The target is a GreA/GreB family elongation factor from Paenibacillus, and the binder is a 73-residue helical minibinder.

Target: MTHSLLLEGPRLQLLNQLVYFEDHRARFLDEHYPEQGQARSLVEKTLRIYASVLEDILEGVTFPDLHAIALIGSEIEIRYLDDGSRETYALVLPHAADPDIGRLSFLSPLGFQLLMARRGETYELDLPAGVVRVRIEGVRFTQGGETA

Starting design: MLSPPEERQEIVEEMNKLWEKLFEEAAKEVREIMKKKGKEKELEEKLEELKTTQLYGPPENVEKFLERLRAEN

Folding the sequences together gives this model.
């Protein structure tokens, strides 16, 4: 067992995310979904699923699990299958969203559907402007999604 | 064993209904604001700005967009 891998770089950043969402989940939800309702409930459930995914990655020692799945802090390259165009997004926390430089909140329709998407897989994304089909061409965990 | 893709797909399907409703309500308000200001020629540009705002940001950015639009001359 290589104990030091749990404390280095990317793994530390994922542990910080796990701790953040465990300690601040309600405050995070109050900020972005202040009213009790279905949207708040669904996002809370998604955050619990995400925490479970982070726990699984942190328990595993197989490199490169964190580069196989889109996380908060990942750069994601997608190919739109209808016209072949490619886009790269950074998946970020809501405050860091910026359309001009491709920074995509994980709470947005596109970011939410890309969160936890797997490299090499094809998804049909249902967006406000219509349905698009994409393939995840690359996932790279670079540096945390700017935790609050 | 849980299958994250199947559970997430159900969550995403329900969230899509809520995102669609948010967009439809916001777009209706954009049309009303632009009509009252006499700026209907700029309507399609503002609707595209709304689409981008929702596509990238958290849900509160839609209401912030509407607030800014109401405040413009």
């Amino acid at each position: 067992m290589t104990h030091s891998l749990l404390l280095e770089g990317p793994r530390l950043q994922l542990l910080n995310q796990l701790v953040y969402f465990e300690d601040h989940r309600a405050r995070f939800l109050d900020e972005h979904y202040p009213e009790q309702g279905q949207a708040r409930s669904l996002v809370e459930k998604t955050l619990r699923i995400y925490a479970s995914v982070l726990e699984d990655i942190l328990e595993g020692v197989t490199f490169p699990d964190l580069h196989a799945i889109a996380l908060i802090g990942s750069e994601i390259e997608i190919r739109y299958l209808d016209d072949g165009s490619r886009e790269t997004y950074a998946l970020v926390l809501p405050h860091a969203a910026d359309p001009d430089i491709g920074r995509l909140s994980f709470l947005s329709p596109l970011g939410f559907q890309l969160l936890m998407a797997r490299r090499g897989e094809t998804y049909e994304l249902d967006l406000p402007a219509g349905v698009v089909r994409v393939r995840i061409e690359g996932v790279r965990f670079t540096q945390g999604g700017e935790t609050a | 064993m849980l299958s994250p893709p199947e559970e997430r797909q159900e969550i995403v399907e329900e969230m899509n209904k809520l995102w669609e409703k948010l967009f439809e309500e916001a777009a209706k308000e954009v049309r009303e604001i632009m009509k009252k200001k006499g700026k209907e020629k700029e309507l399609e540009e503002k609707l595209e700005e709304l689409k981008t705002t929702q596509l990238y940001g958290p849900p509160e950015n839609v209401e912030k967009f509407l607030e800014r639009l109401r405040a413009e001359n």

All structures and outcomes here are computed rather than measured, with each swap's effect inferred from how a predicted interface is rated.

The binder's first helix lays I11, V12, M15 and W19 around target F112, while its R8 hydrogen-bonds to the target backbone nearby. Further along, binder L55 and Y56 use their backbones to hydrogen-bond with target S108 and S105. Binder P58, P59 and E60 then meet target P94, Y33 and H32, respectively.

## Round 1: W19F

W19F is predicted to bind better and becomes the best design so far. In the first helix, phenylalanine keeps tryptophan's contacts with target P109 and F112 and adds S108. Binder M15 also reaches target Y33, and an unfavorable pairing of binder E20 with target D126 disappears. The smaller ring may let the helix settle more comfortably.

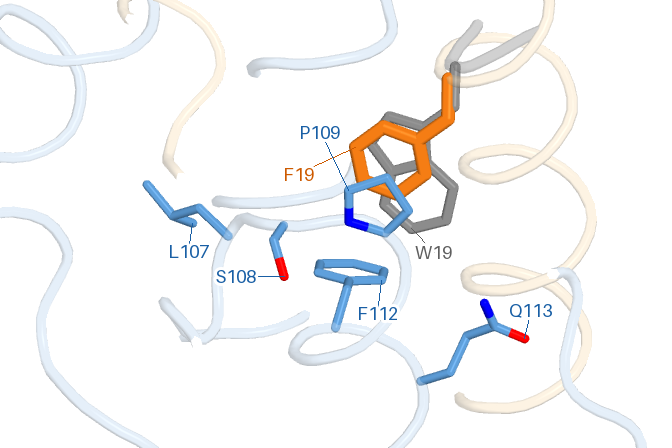
W19F beside target S108, P109 and F112, with the old side chain gray, the new one orange and target residues blue. Here and below, any dashes link polar atoms that lie close in one sampled model; the text counts only contacts that most of the models share.

## Round 2: G57F

G57F ranks far worse. The loop glycine sat loosely by target A97, S105, L107 and S108, whereas the ring only grazes target P99. The binder shifts, and its T52 and Q54 lose target P99 and P109. In this sequence, the added bulk seems to disturb the neighboring contacts.

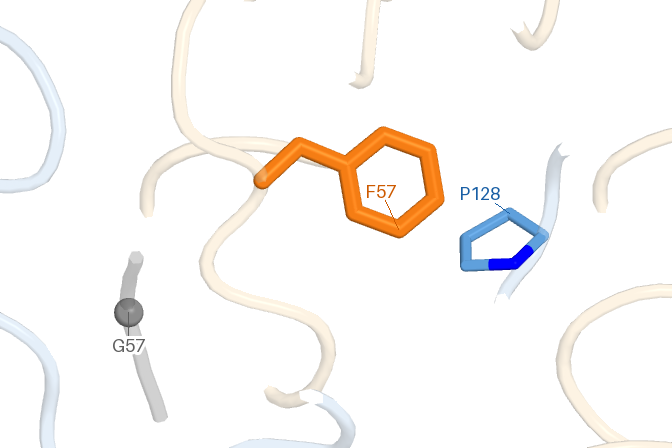
G57F near target P128, with the old binder laid onto the new pose.

## Round 3: T52F

T52F underperforms in silico by a wide margin. The second helix's threonine rested against target P99, but phenylalanine finds no consistent partner. The pose moves and binder L55 loses its backbone hydrogen bond to target S108, a loss that a new salt bridge from binder K51 to target D100 apparently cannot offset.

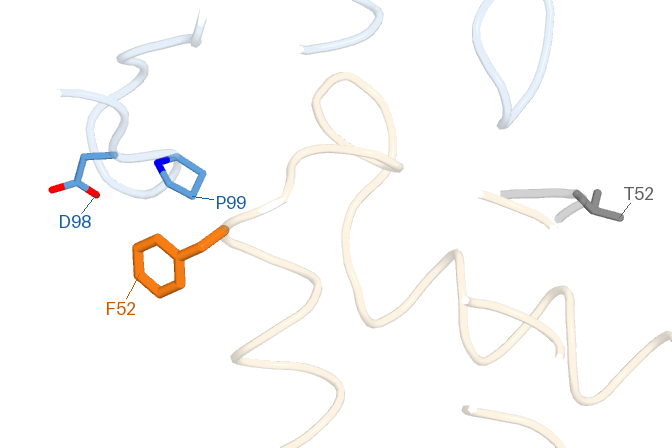
T52F near target D98 and P99, with the old binder laid onto the new pose.

## Round 4: E7F/E14A/N16L

Together, E7F/E14A/N16L are predicted to bind much worse. Binder F7 still meets target I49, and L16 gains contact with target Q113 and D126. Alanine, however, cannot make E14's hydrogen bond to target Q38, and binder M15 and L18 lose contacts too. The first helix may sit less snugly, though no single swap can be blamed.

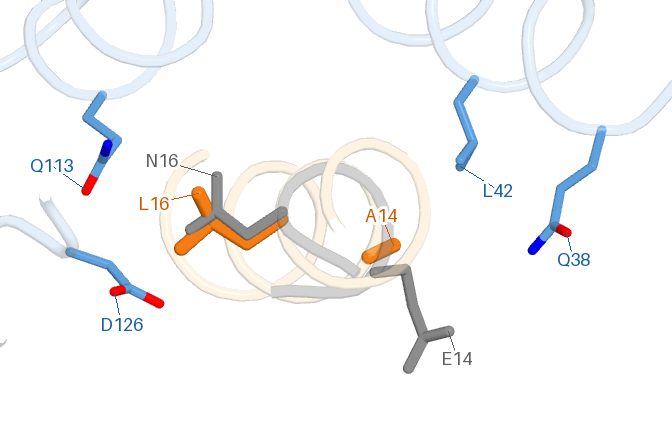
N16L and E14A with target Q38, L42, Q113 and D126.

## Round 5: Y56F

Y56F ranks about the same, so tyrosine stays. Either ring lies against target Y89, P99, G102 and L104, with the backbone hydrogen bond to target S105 intact. The hydroxyl appears to contribute little.

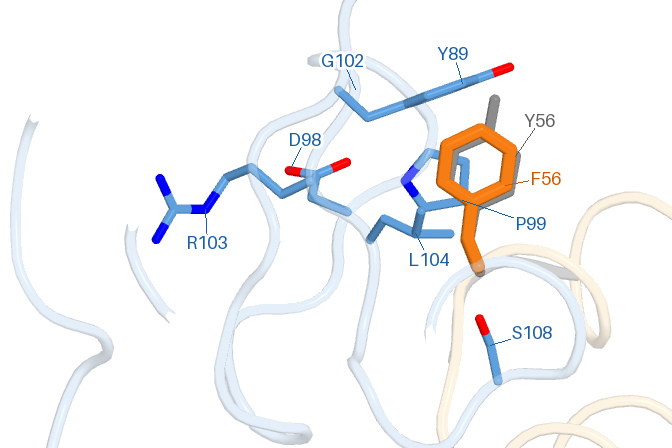
Y56F among target Y89, P99, G102 and L104.

## Round 6: N16L/F19Y/E60S

The design with N16L/F19Y/E60S ranks far worse. Binder L16 contacts target P109 and Q113. Y19 hydrogen-bonds to the backbone of target L107 but gives up F112, and the short S60 loses glutamate's hydrogen bond to target H32. Either loss could matter.

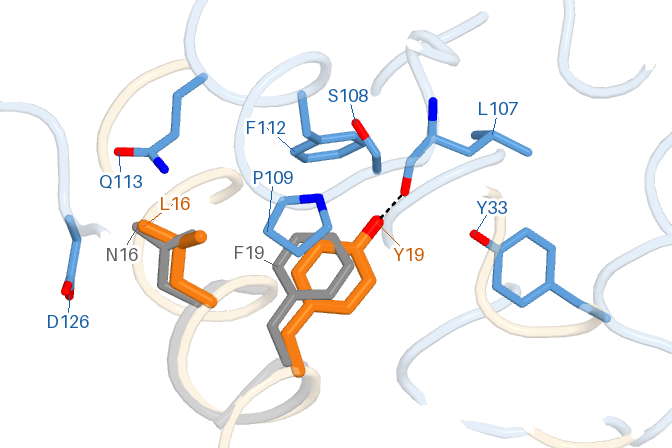
F19Y and N16L near target L107, P109, F112 and Q113.

## Round 7: L18K

L18K is predicted to bind worse. Leucine covered target Q38 and A39 from the first helix, while lysine hydrogen-bonds to Q38 and leaves A39. The polar link seems a poor trade for that nonpolar contact.

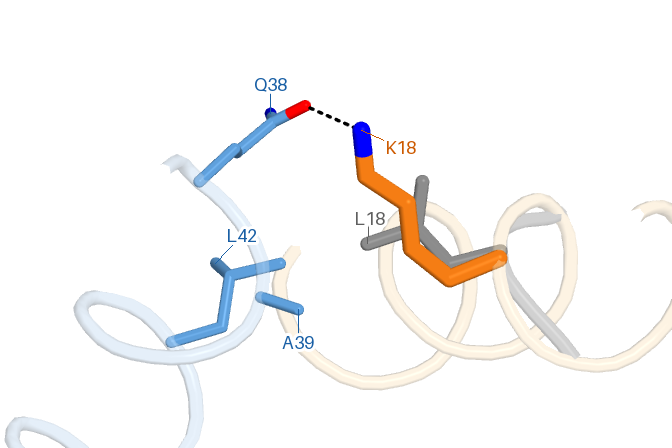
L18K beside target Q38, A39 and L42.

## Round 8: R8H

R8H leaves the ranking essentially unchanged and is not kept. Arginine hydrogen-bonded to the backbone of target Q113 and L115. Histidine bonds instead to target T46 and the F112 backbone, still touching M116, so one polar arrangement may simply stand in for another.

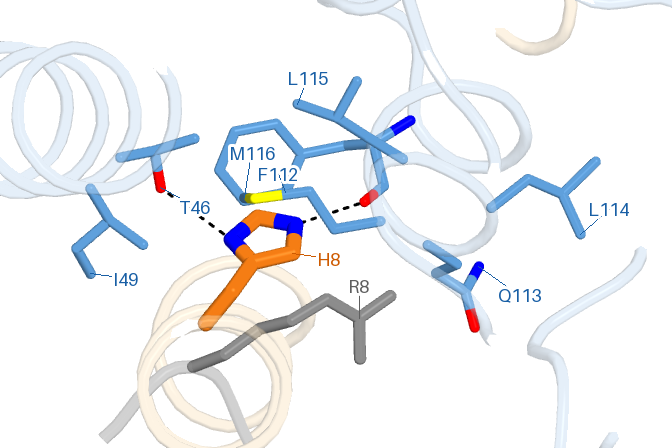
R8H among target T46, F112, Q113, L115 and M116.

## Round 9: P58K

With P58K, the design underperforms badly in silico. The loop proline sat against target P94, which lysine only skims. Binder F19, T52 and Q54 also lose contacts, suggesting that proline's rigidity helps position more than its own loop.

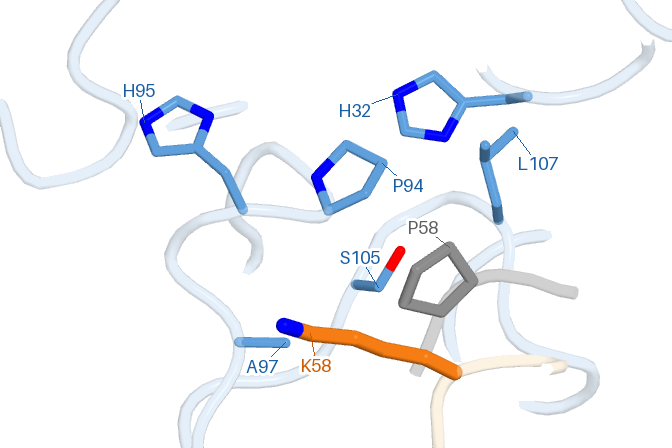
P58K near target P94 and H95.

## Round 10: E14F/F19W/L55F

E14F/F19W/L55F ranks much worse. Binder F14 spreads over target Q38, A39 and L42 but cannot hydrogen-bond to Q38, and F55 adds target Y89 and L104. Restoring W19 undoes round 1 and probably accounts for part of the drop, which the contacts otherwise explain poorly.

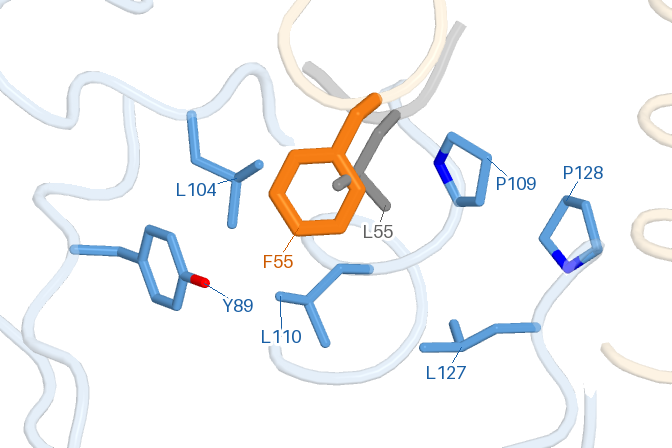
L55F among target Y89, L104 and L110.

## Round 11: M15I/N16R/L18M

Predicted binding is far worse for M15I/N16R/L18M. No reliable pose emerges, so the new contacts cannot be read. Binder M15 had reached target Y33, A39, L42, V43 and F112, a spread that shorter, branched isoleucine may not cover, but its two neighbors change as well.

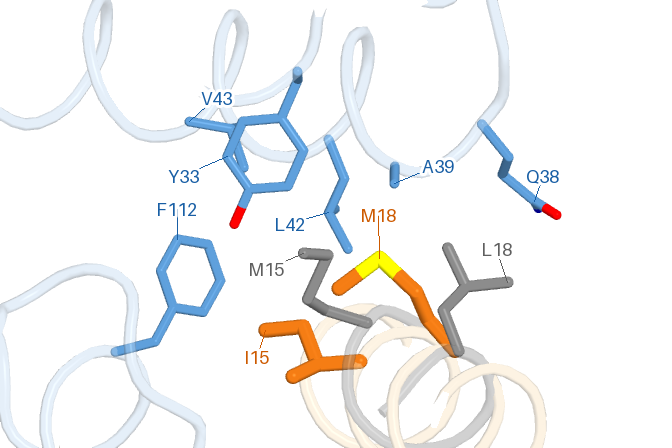
M15I and L18M with target Y33, Q38, A39, L42 and F112.

## Round 12: L18F

L18F ranks far worse. The ring keeps target A39 and reaches Y33, but lets go of Q38, and binder E7 trades target I49 for a salt bridge with K45. Taken with L18K, this suggests that leucine's shape matters as well as its nonpolar character.

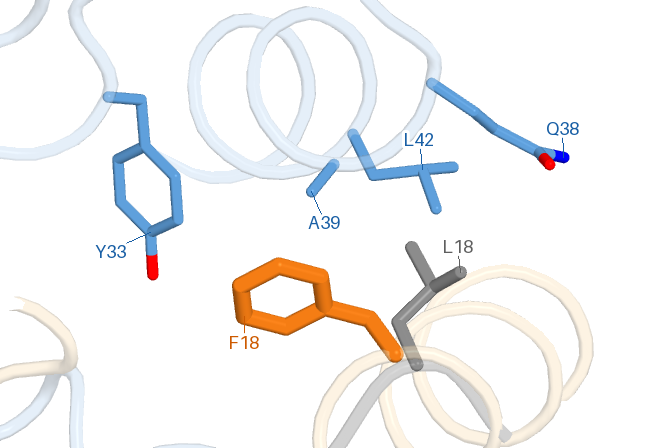
L18F beside target Y33, Q38 and A39.

## Round 13: F19I/Y56R/P59L

F19I/Y56R/P59L strongly underperforms in silico, and the binder's placement becomes uncertain. The swaps remove the rings that met target F112 and Y89, along with the proline against target Y33 and L107. Disturbing both ends of the interface at once may be too much.

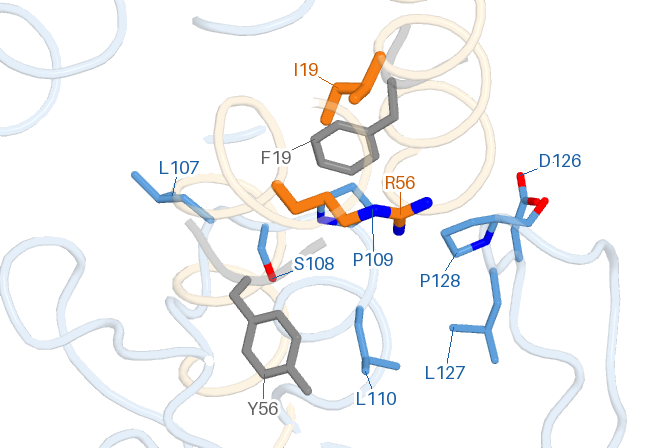
Y56R and F19I near target L107, P109 and L110, with the variant laid onto the earlier design's pose.

## Round 14: E7S/L18R/E60W

E7S/L18R/E60W is predicted to bind far worse. Again there is no trustworthy pose. The old side chains met target I49, Q38, A39 and H32. A charge at binder position 18 is one suspect, given L18K, but it is not isolated here.

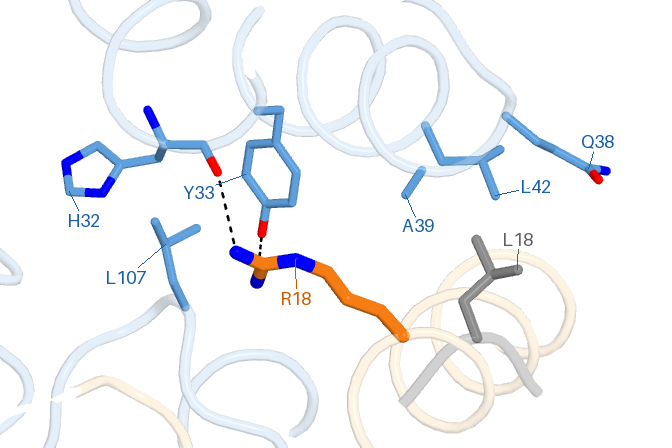
L18R near target Y33, Q38 and A39.

## Round 15: R8Y/N16L/Y56H

The combination R8Y/N16L/Y56H ranks worse. Binder Y8 lies along target T46, I49, F112, L115 and M116, and L16 touches Q113. Meanwhile, the smaller, more polar H56 loses target Y89 and G102, and binder I11 and V12 come away from target F112. The gains seem not to cover these losses.

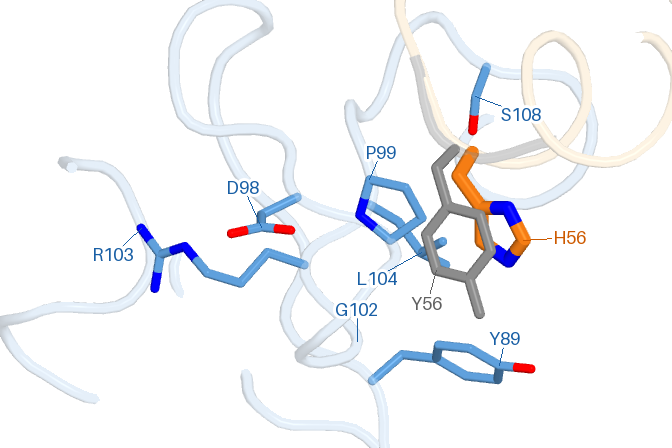
Y56H among target Y89, P99, G102 and L104.

## Round 16: E20R/Q54Y/G57F

E20R/Q54Y/G57F outperforms the W19F design in silico and becomes the best design so far. Where binder E20 had no lasting contact, arginine forms a salt bridge with target D126. Y54 keeps glutamine's contact with target P109 and adds P128, and F57 now rests on target A97 and P99.

Opposite charges attract, and aromatic faces sit well against proline rings, so each swap is plausible, though none can take sole credit. G57F alone ranked far worse, so its effect appears to depend on the other swaps.

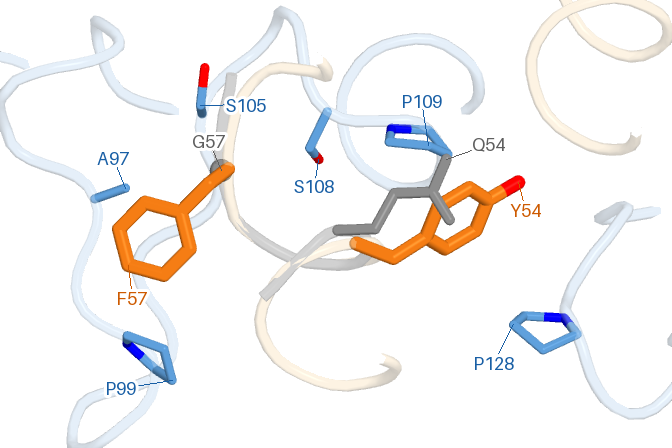
G57F and Q54Y with target A97, P99, P109 and P128.

## Round 17: L55V

L55V is predicted to bind much worse than the new best design. Leucine touched target P128 and made a backbone hydrogen bond to S108. Valine loses both, merely brushing target P99 as the binder shifts. Its shorter, branched side chain may fail to hold this stretch of backbone in place.

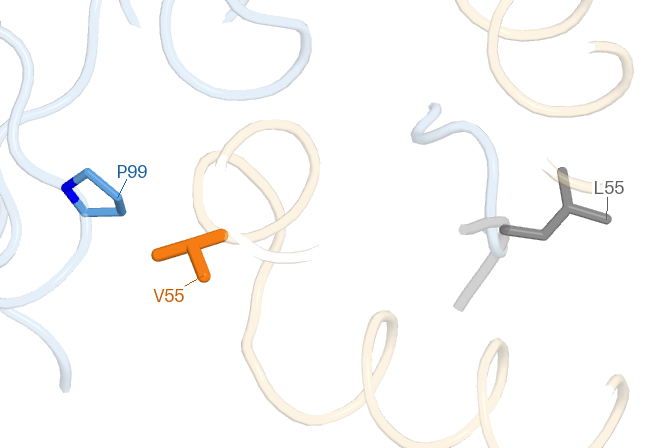
L55V near target P99, with the old binder laid onto the new pose.

## Round 18: E14K/L55F/Y56F

E14K/L55F/Y56F ranks far worse. Binder K14 retains target L42, but the pose changes. F55 takes over target P99 and L104, F56 moves to target A129, and their backbone hydrogen bonds vanish. Since Y56F was neutral earlier, L55F is a likelier cause, although it kept its hydrogen bond in round 10 and E14K cannot be excluded.

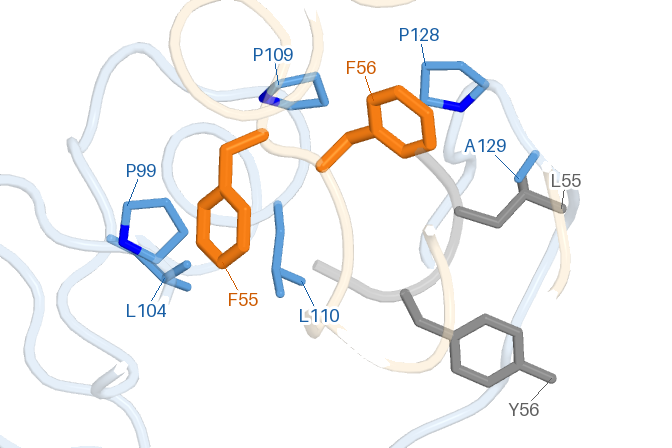
Y56F and L55F near target P99, L104 and A129, with the old binder laid onto the new pose.

## Round 19: V12L/F57H/E60I

V12L/F57H/E60I underperforms heavily in silico. Binder L12 keeps valine's contacts with target F112 and Q113. H57 loses phenylalanine's seat on target A97 and P99, and nonpolar I60 drops the hydrogen bond to target H32. The latter two swaps are the more probable causes.

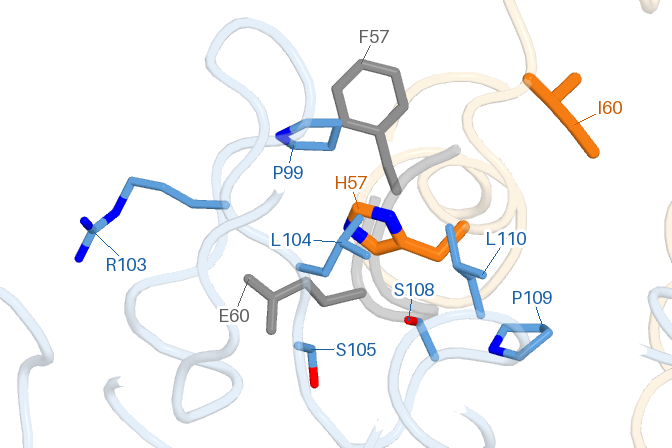
F57H and E60I with target P99, S105, S108 and P109, the old binder laid onto the new pose.

## The resulting design

The overall best is the round 16 design, carrying W19F/E20R/Q54Y/G57F. It ranks far better than the start, and its predicted interface is confident.

Final design: MLSPPEERQEIVEEMNKLFRKLFEEAAKEVREIMKKKGKEKELEEKLEELKTTYLYFPPENVEKFLERLRAEN

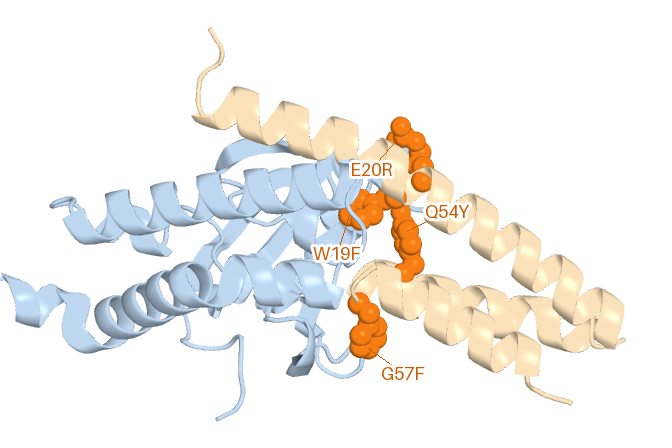
The whole final complex, with the target pale blue, the binder pale orange and the side chains that differ from the start as orange spheres.

## What this target wants

Along the first helix, the predictions favor a nonpolar face of binder I11, V12, M15 and F19 around target F112, with phenylalanine preferred to tryptophan at position 19. Leucine suits binder position 18, against target Q38 and A39, better than lysine or phenylalanine. Binder position 8 accepts arginine or histidine, both able to hydrogen-bond to the target backbone.

Around the end of the second helix, they favor leucine at binder position 55 and tyrosine or phenylalanine at 56, with backbone hydrogen bonds to target S108 and S105. Binder R20, Y54 and F57 are favored as a set, supplying a positive charge for target D126 and rings for the target's prolines. Binder E60 is probably worth keeping for target H32.

The predictions argue against a bulky ring at binder position 52, valine at 55, lysine in place of P58, and F57 without its accompanying swaps. Extra contacts alone do not ensure better predicted binding, especially when they cost existing ones.